# Mutations in a minibinder against a Saccharibacteria four-helix bundle protein

Target, a four-helix bundle protein from a Candidatus Saccharibacteria bacterium: MTHKKINRFEDMTVWQDSQELAVSIYNVTKSFPKDELYSLTNQIRRSASSVSANIAEGFGRGTNKDKSHFYRIALGSLFETKNFIYLCSRLGYTDDITTDKTVKDIDGIHKQITAILRYFDNES

Starting binder, 67 residues: MSDDELIDELIEMLAELRENGLYDKADEYAEEFIKEYELDEAMQVAFRILIMIFLDEVEEEKERRRR

Predicted starting complex, target first:
Amino acid sequence: MTHKKINRFEDMTVWQDSQELAVSIYNVTKSFPKDELYSLTNQIRRSASSVSANIAEGFGRGTNKDKSHFYRIALGSLFETKNFIYLCSRLGYTDDITTDKTVKDIDGIHKQITAILRYFDNES
Amino acid sequence: MSDDELIDELIEMLAELRENGLYDKADEYAEEFIKEYELDEAMQVAFRILIMIFLDEVEEEKERRRR
Repeated sequence: MTHKKINRFEDMTVWQDSQELAVSIYNVTKSFPKDELYSLTNQIRRSASSVSANIAEGFGRGTNKDKSHFYRIALGSLFETKNFIYLCSRLGYTDDITTDKTVKDIDGIHKQITAILRYFDNES
Repeated sequence: MSDDELIDELIEMLAELRENGLYDKADEYAEEFIKEYELDEAMQVAFRILIMIFLDEVEEEKERRRR
């Protein structure tokens, strides 16, 4: 803590960006048809929030193998979120600007998670 | 160069810095890499997260050696 280095998961950009993604998804889905509440809205909110949750879990693990396990789960949740945002776009629930921004944010998180996984794989 | 290849080059550079005890050079060398290869913003963020992880590991290793 005497350094500018990150010692907590909330200081990591990958967690911050994933949390902002989840916030964005919650905001965007507020306008969705009410009959989606227990369907699409529930599903995309769950997958989006799971990204940051699994990053936080992995950060707290003691070995890089255990960390990688949770970062891979986070990556899976990220792809599930991407799948659903494309579906939202095709159903007309999100406009092109919102869809493109969300996908760009997802792709940035994807690069960060992939980099971490490659780093840990090369340490073994 | 693909994104994966760029990440692998960074990882090799970090391993070399660790081997030679040049931990304080990680930020400097990464920024030179970013400039030389004109990395896009997403890739720059990915590089910086690896630098933070690397430095955190170095600090934890130093802590263990003091015990």

The site centred on the target helix bearing Lys111, Gln112, Ala115, Ile116, Arg118 and Tyr119, and extended to Ile6 and Met12 near the target's N-terminus. The binder met it with helices 1 and 3. Every mutation was in the binder, and each design was compared with the parent sequence, the best one up to that point. All structures and binding effects were computed and would need confirming by experiment.

## Ile53Trp, Phe54Ile and Glu59Leu

In helix 3, Ile53 rested against target Ile116 and Tyr119, Phe54 grazed Tyr119, and Glu59 had no consistent partner. The predicted verdict was strongly destabilizing for binding. No reliable placement of the binder emerged. Tryptophan may have been too bulky for position 53, although no mutation was tested alone.

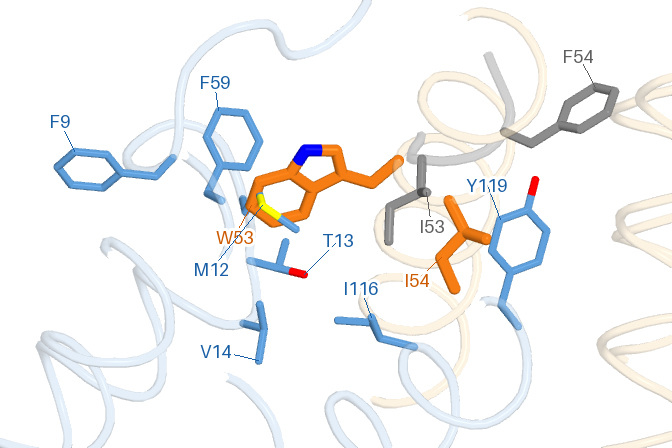
Ile53Trp and Phe54Ile are overlaid on the parent's pose near target Met12, Ile116 and Tyr119, with old side chains gray, new ones orange and target residues blue. The close-ups each come from a single predicted structure, whose polar contacts are dashed; the text counts only contacts that most of the models share.

## Ile11Met, Leu14Gln and Glu59Arg

In helix 1, Ile11 lay against target Arg118, Tyr119 and Asn122, and Leu14 brushed Tyr119; Glu59 made no lasting contact. Assuming the binder acquired these mutations, the complex was expected to be far less stable. Its arrangement was uncertain, but flexible methionine and polar glutamine might have loosened the nonpolar surface beside Tyr119.

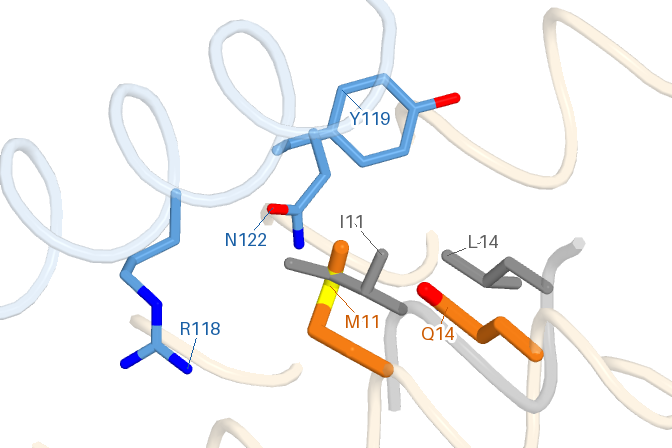
Ile11Met and Leu14Gln are shown with target Arg118, Tyr119 and Asn122.

## Asp8Gln and Leu55Val

Asp8 in helix 1 formed a salt bridge with target Arg118, while Leu55 in helix 3 had no steady partner. According to the prediction, the pair made the binder much worse at holding the target. Gln8 only skimmed target Arg118 and Asn122, and Val55 stayed off the interface. The lost charge pair was a likely cause, though valine's poor helix propensity could have contributed.

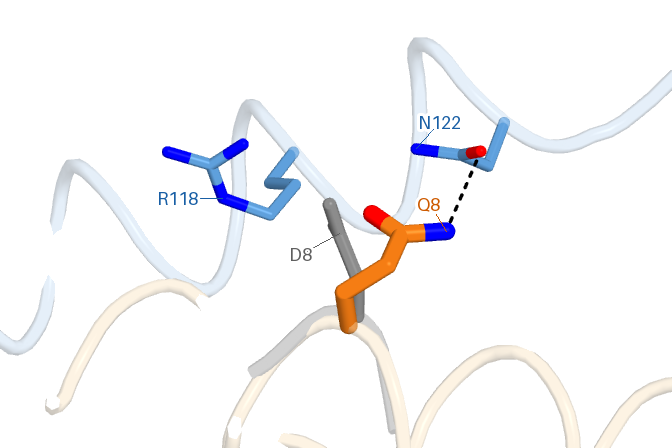
Asp8Gln is shown with target Arg118 and Asn122.

## Asp4Asn, Asp8Asn and Leu50Phe

Both helix 1 aspartates paired with target Arg118, and Leu50 in helix 3 covered target Ala115, Ile116 and Tyr119. With these mutations, the binder was predicted to grip far less well. The complex could not be modelled with confidence. Neutralizing both acids, crowding the interface with a ring, or both could have been responsible.

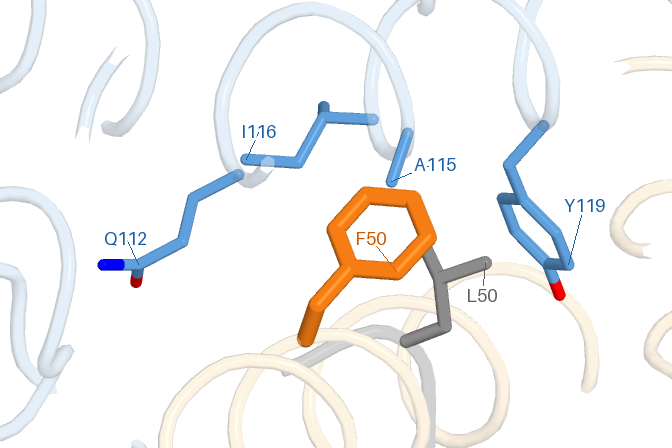
Leu50Phe is overlaid on the parent's pose beside target Gln112, Ala115, Ile116 and Tyr119.

## Asp27Pro and Ala42Gln

Asp27 in helix 2 had no regular partner, and Ala42 in helix 3 touched target Lys111. As a result of the mutations, predicted affinity increased, and this design became the parent sequence. Gln42 hydrogen-bonded to the backbone of target Lys104 and lay over Gly108, where the absence of a side chain probably left room for it. Binder Glu57 also gained a hydrogen bond to target Asn64. Pro27 made no steady contact, but an indirect contribution remained possible.

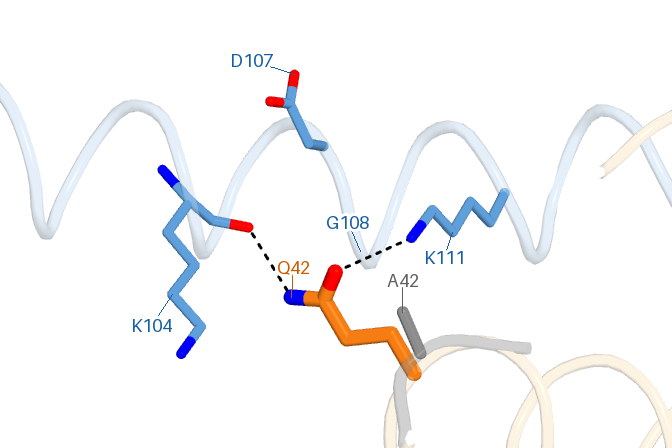
Ala42Gln is shown with target Lys104, Asp107, Gly108 and Lys111.

## Ile49Thr, Met52Glu and Asp56Tyr

Along helix 3, Ile49 touched target Met12 and Ile116, and Met52 touched target His3 and Ile6. Asp56 contacted target Lys5 and hydrogen-bonded to His3 and the Ile6 backbone. Against the parent sequence, predicted binding was stronger, and all three mutations were carried forward.

Thr49 hydrogen-bonded to target Gln112 while still touching Ile116. Glu52 lay along target Lys4 and Ile6 and hydrogen-bonded to the side chain and backbone of Thr13. Tyr56 settled against target Ile6 and Phe59. Binder Glu57 traded its hydrogen bonds to target Asn64 and Tyr119 for a salt bridge with Lys67 and contact with Phe120. The gain plausibly came from matching polar groups to polar partners and a ring to a nonpolar patch, in unknown proportions.

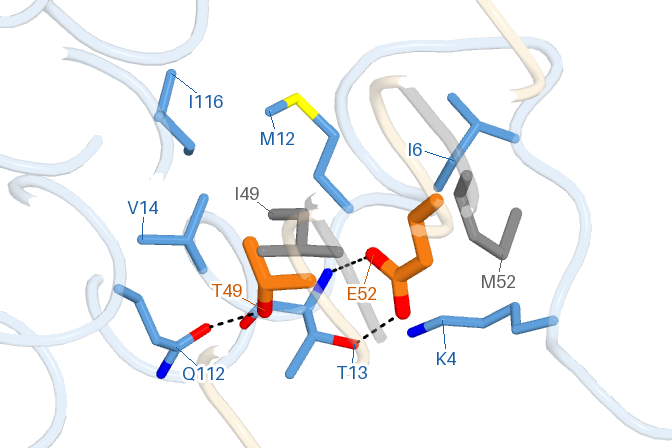
Ile49Thr and Met52Glu are shown with target Lys4, Ile6, Thr13, Gln112 and Ile116.

## Asp4Asn, Glu31Ala and Arg48Lys

Asp4 paired with target Arg118, Glu31 in helix 2 had no stable contact, and Arg48 in helix 3 leaned on target His3. The computed verdict was neutral for binding, and the parent sequence was retained. Asn4 still touched Arg118, Ala31 stayed clear, and Lys48 grazed target Met1 and Thr13. The Asp4 salt bridge seemed dispensable, perhaps because Asp8 remained.

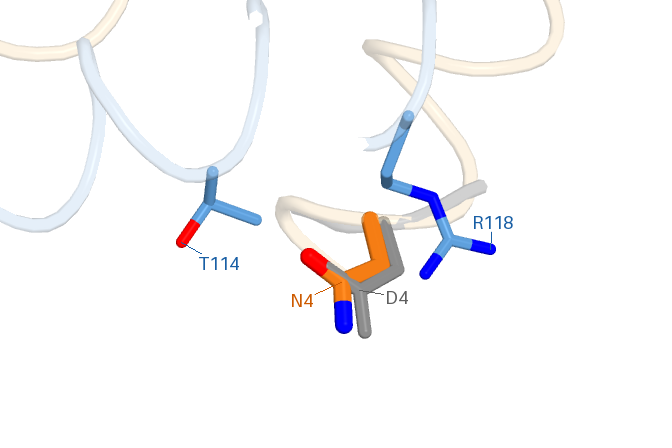
Asp4Asn is shown with target Thr114 and Arg118.

## Pro27Ala and Gln42Arg

Pro27 now touched target His3, and Gln42 bonded to the target Lys104 backbone while contacting Gly108 and Lys111. Given these mutations, the modelled complex was less stable. Ala27 still met His3, whereas Arg42 lay against target Asp107 and Gly108 without the hydrogen bond. Binder Ile11 and Ala46 also lost touch with target Asn122 and Gln112, respectively. The missing bond, or a positive charge between two target lysines, may have been the cost.

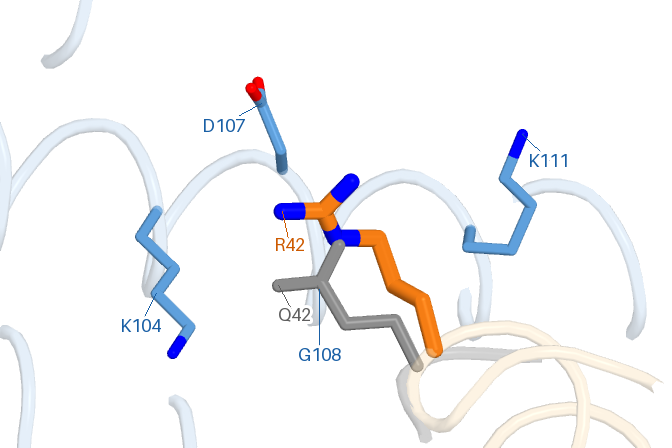
Gln42Arg is shown with target Lys104, Asp107, Gly108 and Lys111.

## Asp4Asn, Val45Gly and Arg67Gln

Asp4 paired with target Arg118, Val45 in helix 3 touched target Gln112, and the terminal Arg67 had no fixed partner. The prediction left the binder no better or worse at holding the target, so the parent sequence stood. Asn4 stayed against Arg118, Gly45 scarcely reached Gln112, and Gln67 remained free. Binder Gln42 gained contact with target Asp107. The valine apparently contributed little.

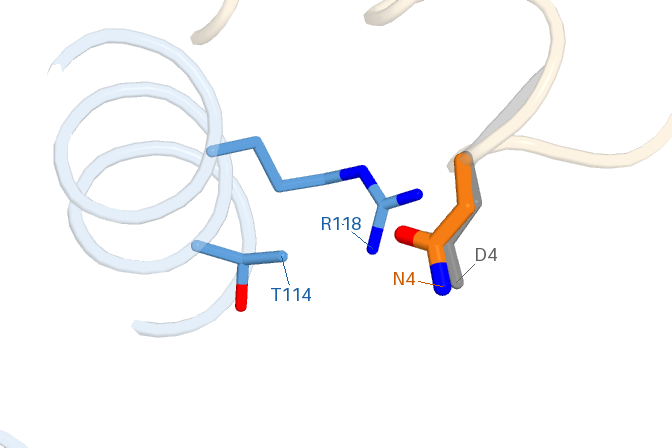
Asp4Asn is shown beside target Thr114 and Arg118.

## Val45Ile, Leu50Tyr and Glu52Lys

Val45 touched target Gln112, Leu50 covered target Ala115 and Tyr119, and Glu52 bonded to target Thr13. With these mutations, the binder's modelled grip was far weaker. Ile45 kept its contact, Tyr50 extended to target Arg118, and Lys52 retained only target Ile6. Binder Asp4, Ile7 and Ile11 each lost a contact, suggesting that the tyrosine pushed helix 1 aside. Lysine might also have been repelled by target Lys4.

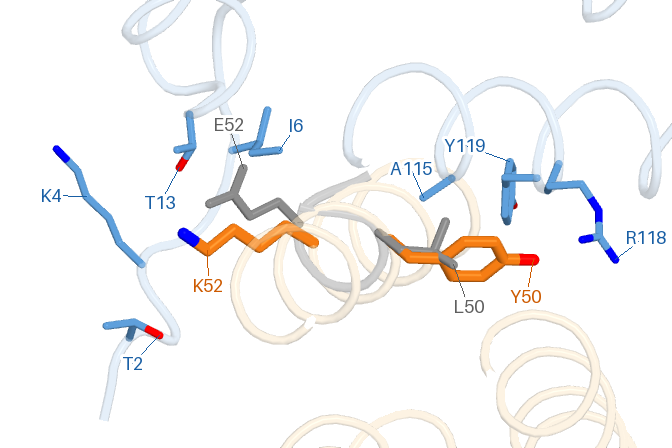
Glu52Lys and Leu50Tyr are shown with target Lys4, Ile6, Thr13, Ala115, Arg118 and Tyr119.

## Asp3Val, Thr49His and Leu50Ile

Asp3 in helix 1 formed a salt bridge with target Lys111, Thr49 bonded to target Gln112, and Leu50 covered target Ala115 and Tyr119. Predicted affinity decreased sharply as a result of the mutations. Val3 lost the target, while Ile50 added contact with target Ile116. His49 left Gln112 for target Met12 and Thr13 and bonded to the Val14 backbone. Binder Glu52 lost its bonds to Thr13, and Glu57 its salt bridge. Histidine may have crowded this region, though the other mutations could share the blame.

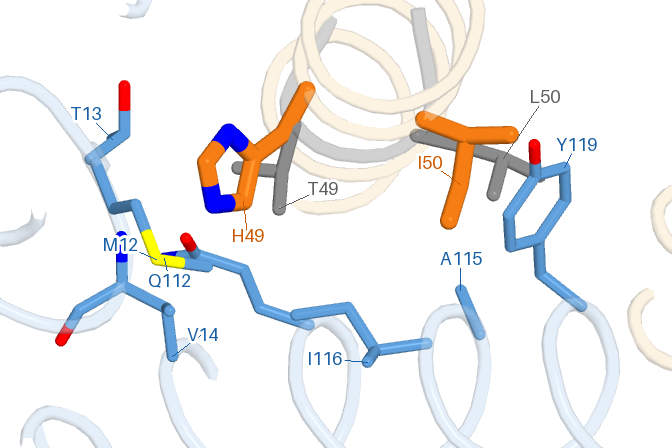
Thr49His and Leu50Ile are shown with target Met12, Thr13, Val14, Ala115, Ile116 and Tyr119.

## Asp4Glu, Arg48Tyr and Glu52Ala

Asp4 paired with target Arg118, Arg48 touched target His3, and Glu52 bonded to target Thr13. Against the parent sequence, predicted binding was equivalent, and nothing was carried forward. Glu4 touched Arg118 without a salt bridge, Tyr48 lay against target Met1 and His3, and Ala52 kept only target Ile6. Binder Arg18 gained a hydrogen bond to target Tyr119. The Thr13 bonds were therefore probably either modest in value or offset by the new contacts.

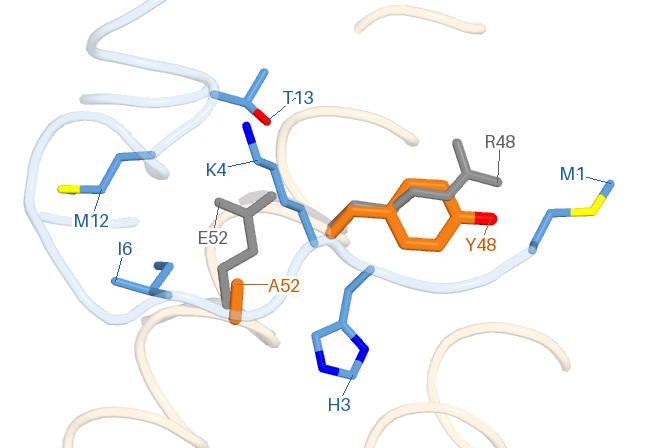
Glu52Ala and Arg48Tyr are shown with target Met1, His3, Ile6 and Thr13.

## Asp4Asn and Glu31Ala

Asp4 paired with target Arg118, and Glu31 had no steady partner. The predicted effect on binding was neutral, leaving the parent sequence in place. Asn4 again touched Arg118, while Ala31 and binder Ile51 reached target Met1, and Tyr56 reached target Asn7. These peripheral contacts seemed to matter little.

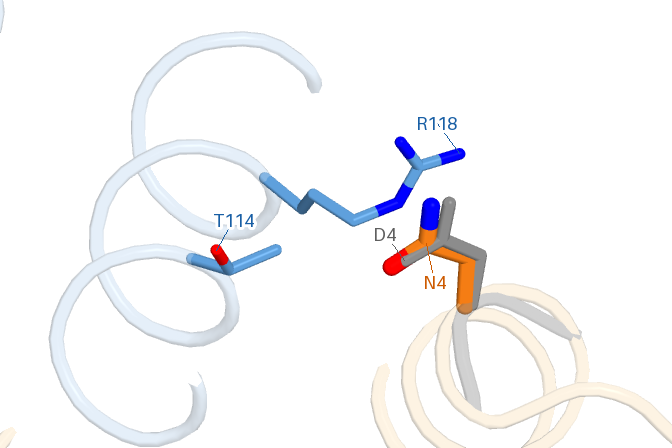
Asp4Asn is shown next to target Thr114 and Arg118.

## Gln42Ser and Glu52Met

Gln42 bonded to the target Lys104 backbone, and Glu52 to target Thr13. Assuming the binder acquired both mutations, the complex was expected to be less stable. Ser42 bonded to target Lys111 instead, Met52 touched only target Ile6, and binder Ala46 lost target Gln112. Because a design with Ala52 had held level, serine's short reach was the likelier cause, though it was not isolated.

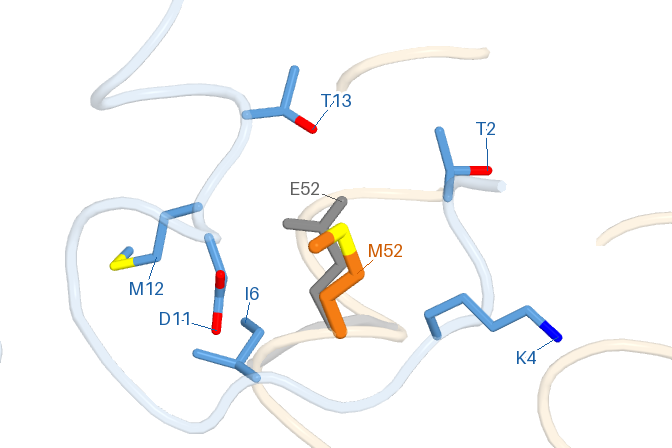
Glu52Met is shown with target Lys4, Ile6, Met12 and Thr13.

## Glu31Lys and Glu57Asp

Glu31 had no consistent contact, while Glu57 paired with target Lys67 and touched Phe120. According to the prediction, the binder held the target about as well as before, and the parent sequence was kept. Lys31 brushed target Met1. The shorter Asp57 bonded to target Tyr119, close to the like charge of target Glu123. New hydrogen bonds, including binder Arg18 to Tyr119 and Arg48 to target Thr13, may have offset the lost salt bridge.

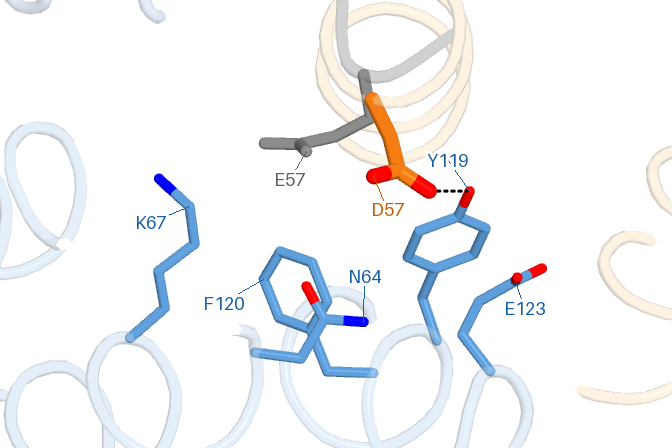
Glu57Asp is shown with target Lys67, Tyr119, Phe120 and Glu123.

## Ile11Glu, Glu31Arg and Thr49Gln

Ile11 lay against target Arg118, Tyr119 and Asn122, Glu31 was unpartnered, and Thr49 met target Gln112 and Ile116. With these mutations, the binder was predicted to grip much worse. Glu11 bonded to the Tyr119 backbone, and Arg31 found no partner. Gln49 moved to target Met12, Thr13 and Val14, bonding to the last two. As with His49, binder Glu52 lost its Thr13 bonds, and here Ile53 also lost Tyr119. The new hydrogen bonds probably could not repay the disturbed nonpolar contacts.

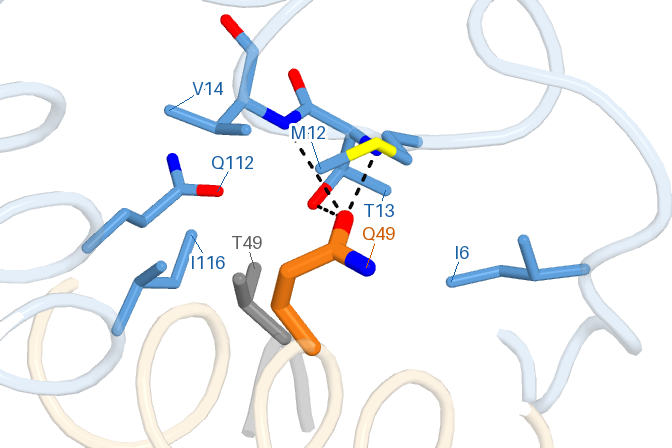
Thr49Gln is shown with target Met12, Thr13, Val14, Gln112 and Ile116.

## The final design

The best design carried Asp27Pro, Ala42Gln, Ile49Thr, Met52Glu and Asp56Tyr. It was predicted to bind far better than the starting binder, with a confidently modelled interface.

Final sequence: MSDDELIDELIEMLAELRENGLYDKAPEYAEEFIKEYELDEQMQVAFRTLIEIFLYEVEEEKERRRR

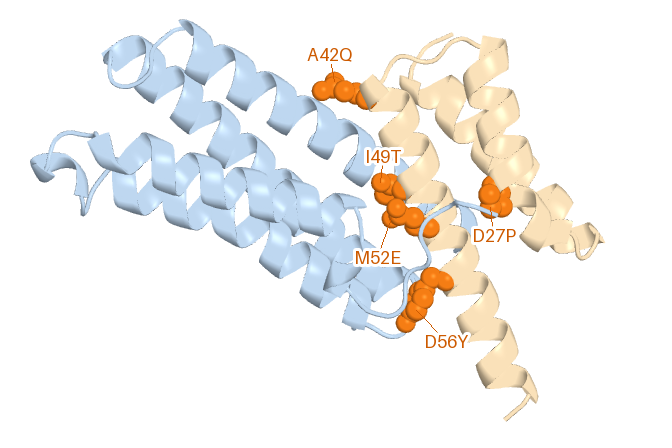
The final complex is shown with the target pale blue, the binder pale orange and the mutated side chains as orange spheres.

## What the target wanted from a binder

The predictions favored aliphatic side chains, binder Ile7, Ile11, Leu50 and Ile53, over the target surface around Ala115, Ile116 and Tyr119. Around these they favored Asp8 facing target Arg118, Gln42 reaching the target Lys104 backbone, a small Thr49 beside target Gln112, and Tyr56 against target Ile6 and Phe59. Binder Asp3 and Glu52 supplied further polar contacts, although the design with Ala52 held level. Binder positions 4, 31, 45, 48, 57 and 67 tolerated change in some designs.

The predictions disfavored designs that neutralized Asp8, replaced Ile11, Gln42 or Leu50, put histidine or glutamine at 49, or put lysine at 52 or tryptophan at 53. Since mutations always came in groups, each of these preferences remained an inference.